Antibody variants against a DUF5655 domain-containing protein

The target, a DUF5655 domain-containing protein: MVIADYFKSIENLLSNSKLIADKTIDFKEFSRDEGMVTGRLLFFGGFTLNFMEYILIEQQRPKYRFNLSDSKAKLIFRYDNASHHKEIPTFPHHKHLGTQVKPSEEVGLEEVISEIEIMILTESNRQC

The starting Fv, numbered sequentially along its heavy (H:) and light (L:) chains: VH: QVQLPESGPRLVKPSETLSLTCSVSGESISKYIFAWTWIRQHPGKGLEWIGNILSNDKANYSPSLKTRLTISIDTSKNQFYLRLNSATAADTAVYYCARLKAGLSSNINLTIGYDVWGQGTTVTVSS VL: DIVMTQSPLSLPVTPGEPASISCRSSQSLLFFNGYNILDWYLQKPGQSPQLLIYLDSNRASGVPDRFSGSGSGTYFTLKISRVEAEDVGVYYCMQLASQPPTFGQGTKVEIK

Predicted complex (target, then binder):
């Protein structure tokens, strides 16, 4: 697989979403095997995902960040693998949930979008 | 293949607690991308949603059952649970666990719904 | 809660003939993504429910193309173009547009 194949897979993923209202995506190819995806996804319900993935083909993602915020810009969760939390058993991979830092396996955009969509469907619990 | 067998006592006395286990196989319950759901079916009647839980311990409950209902999850055992306190004859039903999927996967057509169900377990509340 | 009302409640059918089941919701099922979040399930005799149709018109994996769904807002229809013996059971509509999720009362399809 080359980086262009990964970029196509991301385009396909986003075109199949039913809960993304708007998107801005930037693909940067550094070499055949190296690139970066950055973007902003607006979900129905007012949630916004800002993300970055730095990718080396045939390797784990050396760097990623996924920030989900609500319509008031309040952070809901963040996934990243920054080397600031060496105490976490899954170091460097971790999840911020509010003010807490929790263990997390490495995640990609597909998994994060699926989590957001389940959250929208199950947390749409306005009592009307 | 994902399977969701239900287990627990089949006879519960009135005022006692109805307790059921859903054991998930073929899939990790620790992923945040599914909602793990309890649904029941009363004798001769249709289906009633009871509640769901996500792997982060967030639970949502049917308003009519909320005061008696606890749903919990144990990711280390790959199981989630139903506890319904103060059982009455009206709680007699077939209880299903089900997985809610919301539709984005690179290898699946978009789906929003309960795509995997357990076989169901009958619970009778009777003296 | 959104009330889901199915019609008919009992539907005797002859194999090879078409069948149609309707489902009415007490409120619009249009989600803010522009889709009606309305599913159809089949519970065959002695079995658990199985997903047939999601988002009012999309067949789930492995569902034959003789099943089709359609509808808008508050009125939805499941059609079977040519009923087969294996299609007997109870059909349920269900909405996920508003919490809590709610089911119709079911339509029992059986061979004459």
């Amino acid at each position: 697989m080359v980086i262009a194949d990964y970029f196509k897979s991301i385009e396909n993923l986003l075109s199949n979403s039913k809960l993304i209202a708007d998107k801005t995506i930037d693909f940067k190819e550094f070499s055949r095997d190296e690139g970066m995806v950055t973007g902003r996804l607006l979900f129905f319900g007012g949630f916004t995902l800002n993300f970055m993935e730095y990718i080396l083909i045939e390797q784990q993602r050396p760097k990623y960040r996924f920030n989900l915020s609500d319509s008031k810009a309040k952070l809901i969760f963040r996934y990243d693998n920054a080397s600031h939390h060496k105490e976490i058993p899954t170091f460097p991979h971790h999840k911020h949930l509010g003010t807490q830092v929790k263990p997390s396996e490495e995640v990609g955009l597909e998994e994060v979008i699926s989590e957001i969509e389940i959250m929208i469907l199950t947390e749409s619990n306005r009592q009307c | 293949q994902v399977q969701l067998p239900e287990s627990g006592p089949r006879l519960v006395k009135p005022s006692e607690t109805l307790s059921l286990t859903c054991s998930v196989s073929g899939e990790s319950i620790s992923k945040y991308i599914f909602a793990w759901t309890w649904i029941r079916q009363h004798p001769g009647k249709g289906l009633e949603w009871i509640g769901n839980i996500l792997s982060n311990d967030k639970a949502n409950y049917s308003p009519s059952l909320k005061t008696r209902l606890t749903i919990s999850i144990d990711t280390s055992k790959n199981q989630f649970y139903l506890r319904l306190n103060s059982a009455t004859a009206a709680d007699t039903a077939v209880y299903y666990c089900a997985r809610l999927k919301a539709g984005l996967s690179s290898n699946i057509n978009l789906t929003i719904g309960y795509d995997v169900w357990g076989q169901g377990t009958t619970v009778t509340v009777s003296s | 809660d959104i009330v889901m009302t199915q019609s008919p409640l009992s539907l005797p059918v002859t194999p090879g003939e078409p069948a149609s089941i309707s489902c009415r919701s007490s409120q619009s099922l249009l989600f803010f993504n522009g889709y009606n979040i309305l599913d159809w399930y089949l519970q065959k005799p002695g079995q658990s429910p199985q997903l047939l149709i999601y988002l009012d018109s999309n067949r789930a994996s492995g569902v034959p193309d003789r099943f089709s769904g359609s509808g808008s807002g508050t009125y939805f229809t499941l059609k079977i173009s040519r009923v087969e013996a294996e299609d007997v059971g109870v059909y349920y509509c269900m909405q996920l547009a508003s919490q809590p999720p709610t089911f119709g009362q079911g339509t029992k399809v059986e061979i004459k």

All structures and binding effects here are computed, not measured.

Q: L:Tyr35 rests against the target's Lys18, while L:Gln99 hydrogen-bonds to the backbone of target Leu121 and touches Ser124. Tell me if L:Tyr35→Phe/L:Gln99→Asn compromises predicted binding.

A: No, predicted binding is intact, and the starting design remains the parent. L:Phe35 still meets Lys18, so the hydroxyl seems dispensable. The shorter L:Asn99 bonds to the Thr122 backbone instead and keeps Ser124.

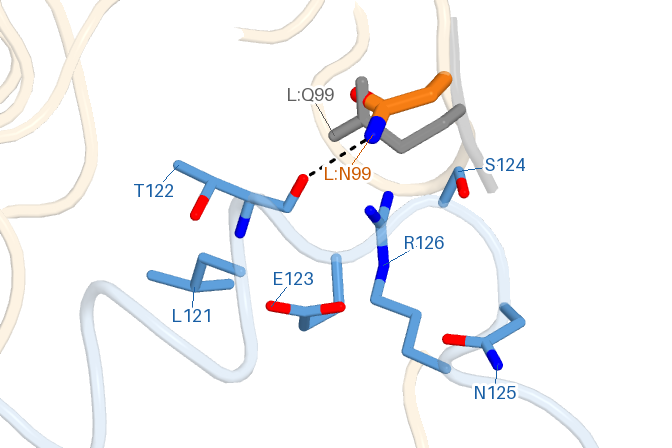
L:Gln99→Asn beside target Leu121, Thr122 and Ser124, with the old side chain gray, the new one orange and the target blue. The close-ups each come from a single predicted structure, whose polar contacts are dashed; the text goes by what most predictions agree on, which may be fewer bonds.

Q: H:Tyr32 lies against target Lys95 and Glu115. Could H:Tyr32→Phe weaken the interaction?

A: Unlikely; it should stay similar, so the parent is kept. The ring holds both contacts and adds Tyr79, while H:Leu54 loses Ile118 and H:Leu104 loses Asn16. The hydroxyl apparently contributes little.

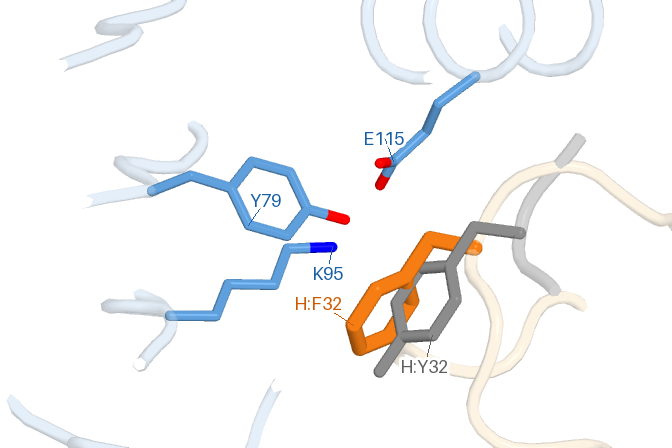
H:Tyr32→Phe with target Tyr79, Lys95 and Glu115.

Q: H:Asn52 grazes target Thr122, and H:Gly103 grazes Glu117. Should H:Asn52→Lys/H:Gly103→Tyr be considered a downgrade from the parent?

A: Yes, a large predicted downgrade, and it is discarded. The mutant has no reliable modelled pose. Both changes add bulk close to the target, and losing glycine may also strain CDR-H3, but neither can be singled out.

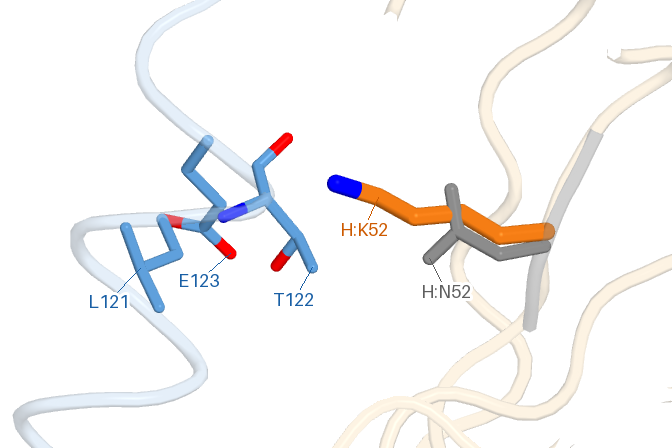
H:Asn52→Lys, laid onto the parent's pose, near target Leu121, Thr122 and Glu123.

Q: H:Asn60 hydrogen-bonds to the backbone of target Thr122. What is the expected affinity change for H:Asn60→Tyr?

A: A decrease, so asparagine stays. The tyrosine touches Thr122 and hydrogen-bonds to Glu123, and the light chain gains contacts with Ser124, Arg126 and Gln127. However, the backbone bond disappears, as do heavy-chain contacts with Glu117 and Ile118. The ring probably shifts the antibody out of a better fit.

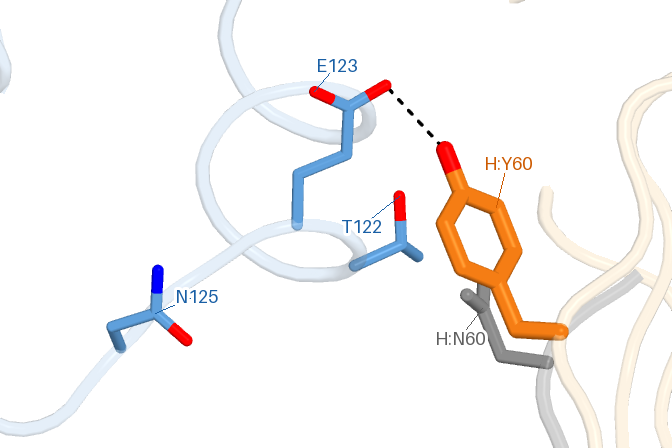
H:Asn60→Tyr with target Thr122, Glu123 and Asn125.

Q: H:Asn60 has that same backbone bond, and H:Leu100 sits against target Ile118. Tell me if H:Asn60→His/H:Leu100→Pro compromises predicted binding.

A: Yes, severely, and the mutant is dropped. Its position on the target becomes uncertain. Proline could remove hydrophobic contact and distort the base of CDR-H3, while histidine could disrupt the bond to Thr122; their shares are unknown.

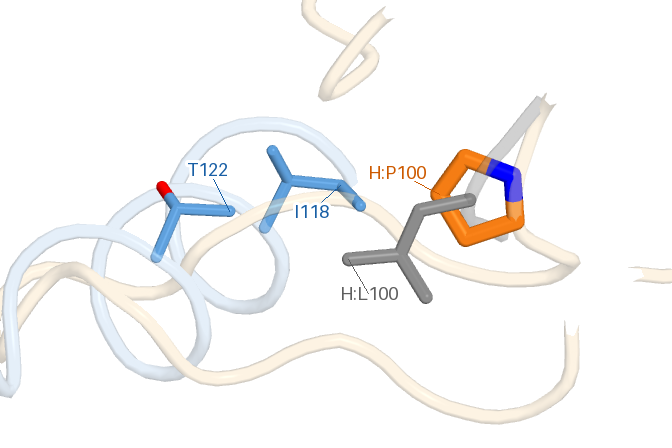
H:Leu100→Pro, laid onto the parent's pose, near target Ile118 and Thr122.

Q: H:Ala35 only brushes target Ile118 and Thr122. Could H:Ala35→Leu weaken the interaction?

A: Yes, it likely weakens it greatly, and alanine is retained. No dependable pose emerges. A light contact need not mean spare room: the space beside this target helix may fit a methyl group but not a branched chain.

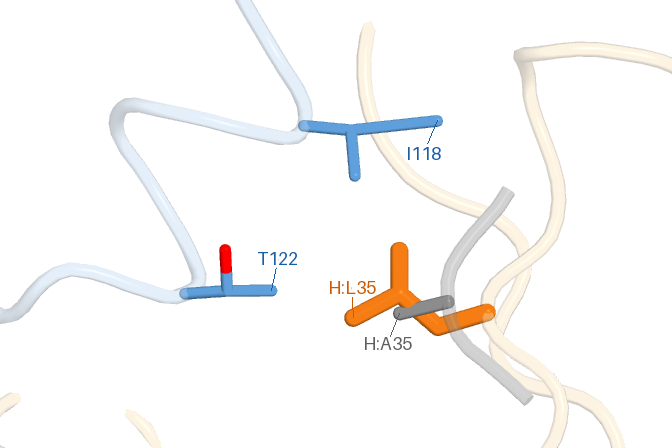
H:Ala35→Leu with target Ile118 and Thr122.

Q: H:Ile33 contacts target Glu111, Ser114 and Glu115. Is H:Ile33→Asn a predicted downgrade?

A: No, an upgrade, and it becomes the parent. The asparagine touches only Ser114, while H:Asn56 gains Leu97, L:Phe32 gains Ile120 and H:Leu104 loses Ser17. A polar amide plausibly suits this acidic, water-loving patch better than a hydrocarbon does.

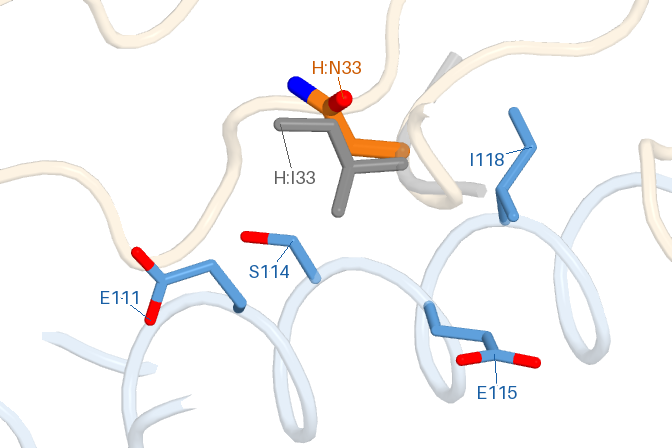
H:Ile33→Asn with target Glu111, Ser114, Glu115 and Ile118.

Q: In the new parent, H:Leu104 leans on target Leu19. What is the expected affinity change for H:Leu104→Phe?

A: An increase, and the change is carried forward. Phenylalanine keeps Leu19 and also reaches Glu117 and Leu121. Its broad ring probably covers more of the nonpolar surface between the target's Leu19 loop and the neighboring helix.

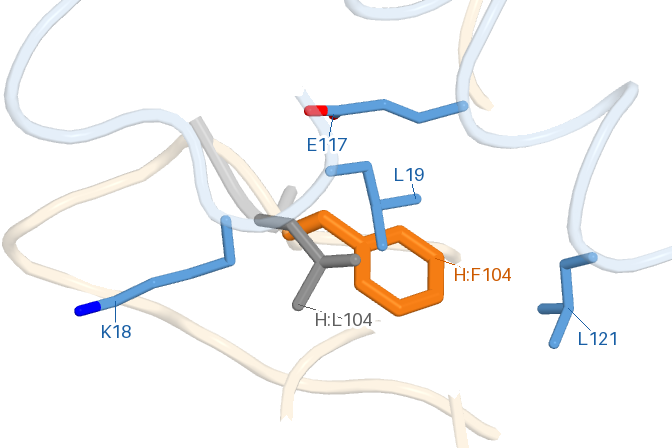
H:Leu104→Phe with target Lys18, Leu19, Glu117 and Leu121.

Q: L:Gln99 now bonds to the target's Leu121 backbone and touches Thr122 and Ser124, whereas L:Pro101 has no lasting target contact. Tell me if L:Gln99→Asn/L:Pro101→Arg compromises predicted binding.

A: Yes, it is compromised, and the parent stands. L:Arg101 takes over the Leu121 backbone bond and L:Asn99 bonds to the Thr122 backbone, but the Ser124 contact goes, as does the bond from L:Ala97's backbone to Arg126. Either change could unsettle CDR-L3.

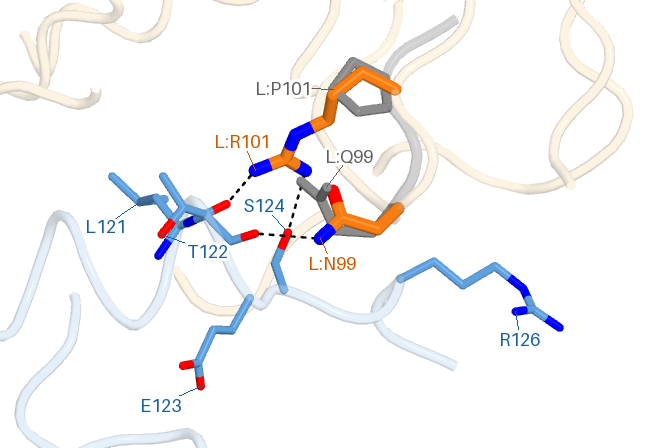
L:Gln99→Asn/L:Pro101→Arg with target Leu121, Thr122, Ser124 and Arg126.

Q: L:Leu96 makes only glancing contact with target Leu121 and Arg126. Could L:Leu96→Gly weaken the interaction?

A: Yes, it likely does, so leucine stays. Glycine retains just a faint contact with Arg126, and small gains and losses elsewhere explain little. The leucine may support the shape of CDR-L3, which glycine would loosen.

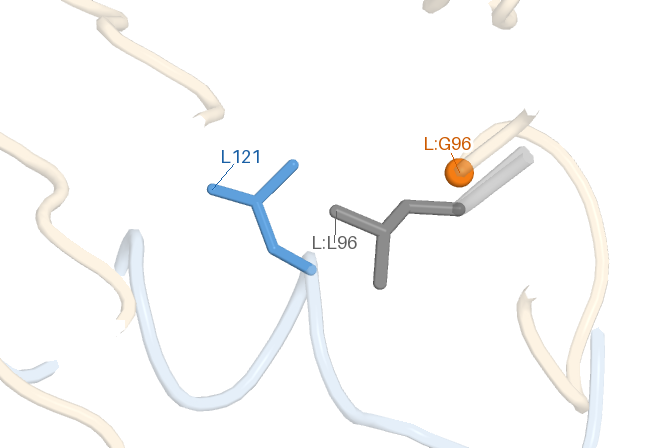
L:Leu96→Gly near target Leu121.

Q: L:Phe32 nestles against target Phe44, Gly45, Ile120 and Arg126. Should L:Phe32→Tyr count as a downgrade?

A: No, the prediction is essentially a lateral move, and it is not adopted. Tyrosine loses Arg126 but keeps the other contacts. The shared aromatic ring seems to be what this mostly nonpolar patch needs.

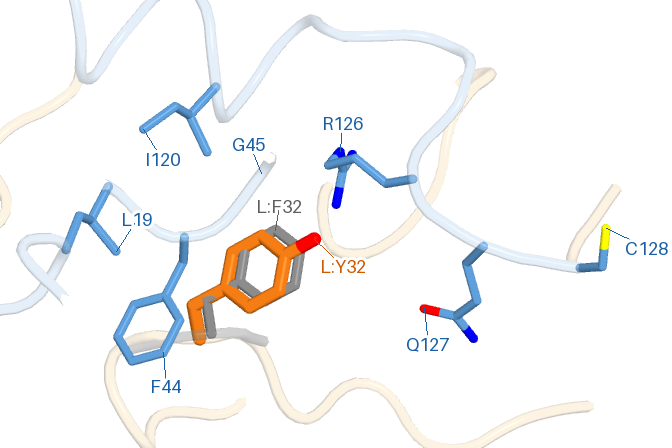
L:Phe32→Tyr with target Phe44, Gly45, Ile120 and Arg126.

Q: L:Gln99 still bonds to the target's Leu121 backbone and touches Thr122 and Ser124. What is the expected affinity change for L:Gln99→Asn alone?

A: A decrease, so glutamine is kept. Asparagine again bonds to the Thr122 backbone and loses Ser124, probably for lack of reach. In the first mutant, with a different parent and an accompanying change, it kept Ser124 and carried no net predicted cost, so context seems to matter.

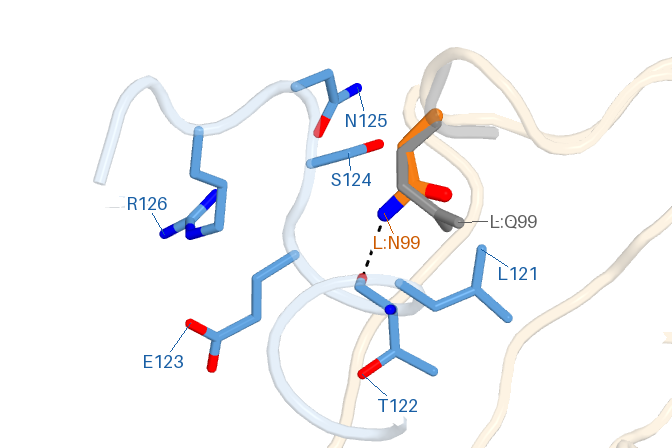
L:Gln99→Asn with target Leu121, Thr122 and Ser124.

Q: L:Phe31 presses against target Ile120, Leu121 and Arg126. Tell me if L:Phe31→Arg compromises predicted binding.

A: Yes, it does, and the parent is unchanged. Arginine gives up those contacts and merely skims Gln127. A charged side chain is probably a poor cover for Ile120 and Leu121, and Arg126 may repel it.

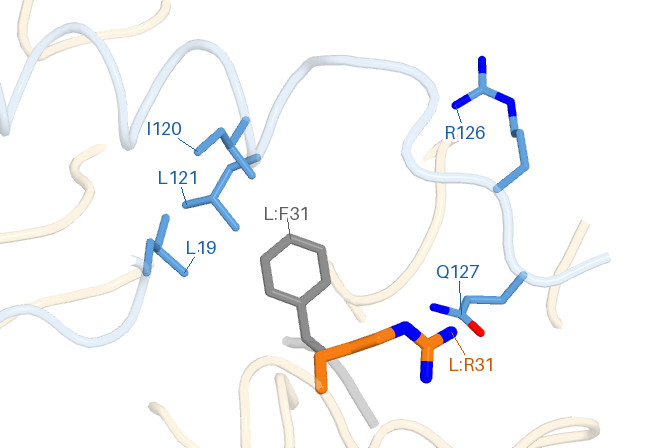
L:Phe31→Arg with target Ile120, Leu121, Arg126 and Gln127.

Q: H:Asn107 scarcely reaches target Asn16. Could H:Asn107→His weaken the interaction?

A: Unlikely; it should stay similar, and the parent is retained. Histidine makes the same marginal contact, suggesting that this position at the rim contributes little.

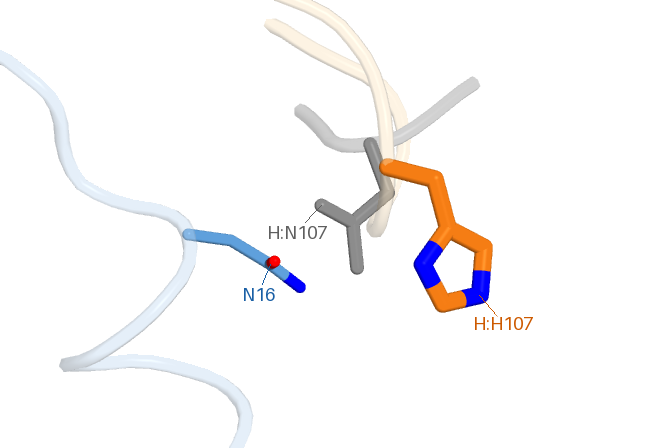
H:Asn107→His near target Asn16.

Q: H:Tyr32 now lies against target Tyr79, Val107, Glu111 and Glu115. H:Lys58, initially paired with Glu123, has no persistent contact in this parent. Is H:Tyr32→His/H:Lys58→Arg a predicted downgrade?

A: No, an upgrade, and both changes enter the parent. H:His32 loses Val107 but keeps its other neighbors and hydrogen-bonds to Glu115, as does H:Asn56. H:Arg58 lies along Met119 and forms a salt bridge with Glu123. Both new side chains offer hydrogen-bond donors to an acidic helix, a plausible benefit, though neither is tested alone.

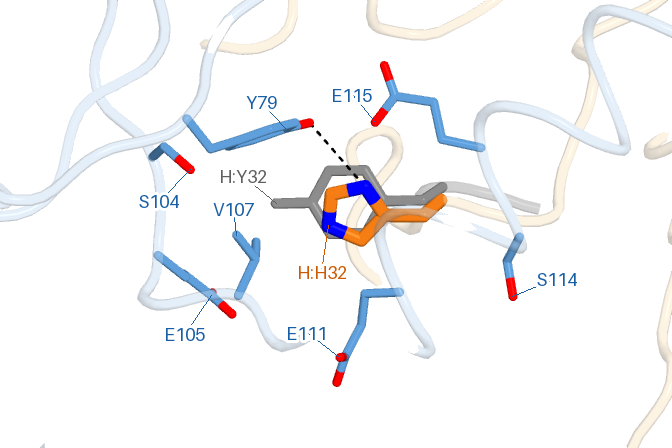
H:Tyr32→His with target Tyr79, Val107, Glu111 and Glu115.

Q: H:Arg58 holds target Met119 and Glu123, while L:Leu96 just brushes Leu121. What is the expected affinity change for H:Arg58→Tyr/L:Leu96→Trp?

A: A large decrease, and the mutant is set aside. Tyrosine loses the salt bridge and hardly meets either residue. Tryptophan does settle against Leu121, but L:Phe32 loses Ile120 and H:Phe104's contacts rearrange. Lost charge pairing, crowding by tryptophan, or both could be responsible.

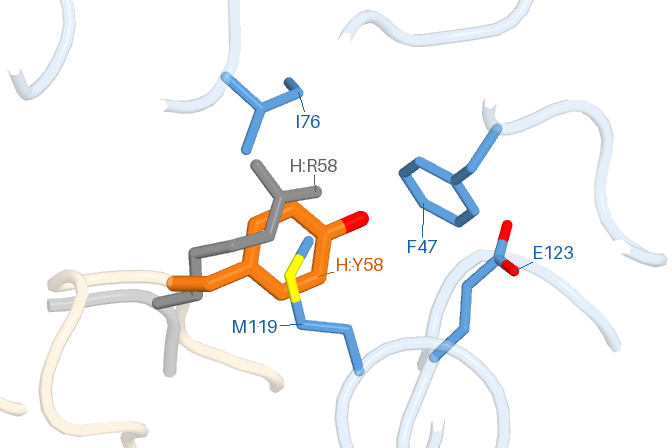
H:Arg58→Tyr with target Met119 and Glu123.

The best design carries H:Tyr32→His/H:Ile33→Asn/H:Lys58→Arg/H:Leu104→Phe and is predicted, with a confidently modelled interface, to bind far better than the start: VH: QVQLPESGPRLVKPSETLSLTCSVSGESISKHNFAWTWIRQHPGKGLEWIGNILSNDRANYSPSLKTRLTISIDTSKNQFYLRLNSATAADTAVYYCARLKAGFSSNINLTIGYDVWGQGTTVTVSS VL: DIVMTQSPLSLPVTPGEPASISCRSSQSLLFFNGYNILDWYLQKPGQSPQLLIYLDSNRASGVPDRFSGSGSGTYFTLKISRVEAEDVGVYYCMQLASQPPTFGQGTKVEIK

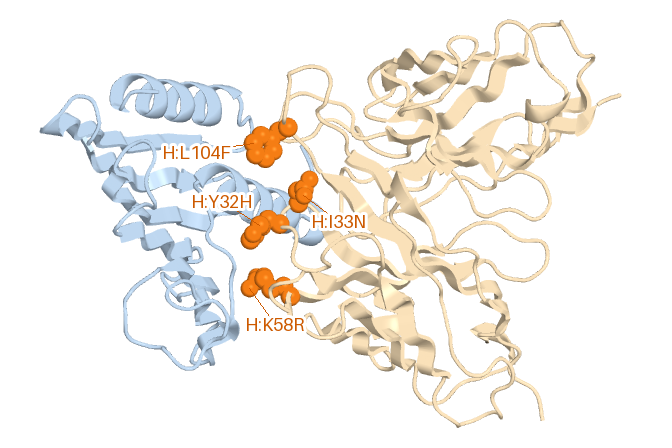
The final complex, with the target pale blue, the binder pale orange and the side chains that differ from the start as orange spheres.

The predictions favor a binder that matches both characters of the target helix from Glu111 to Glu123. Its acidic and polar residues suit polar partners: asparagine at H:33 and, judged as a pair, histidine at H:32 for Glu115 and arginine at H:58 for Glu123. The largely nonpolar surface of Leu19, Phe44, Ile120 and Leu121, with adjoining Glu117, suits aromatic rings at L:31, L:32 and H:104. Ile118 is covered by H:Leu54, H:Leu100 and the small H:Ala35. At the helix end, the amides of H:Asn60 and L:Gln99 bond to exposed backbone, with glutamine's length preferred.

The predictions argue against extra bulk at H:35 or H:60, arginine at L:31 and glycine at L:96. The paired changes that enlarge H:52 and H:103, put proline at H:100 with histidine at H:60, or put aromatics at H:58 and L:96 are strongly disfavored, though the blame within each pair is unresolved. Adding or removing a ring hydroxyl, or swapping the rim residue H:107, is expected to make little difference in the cases tried.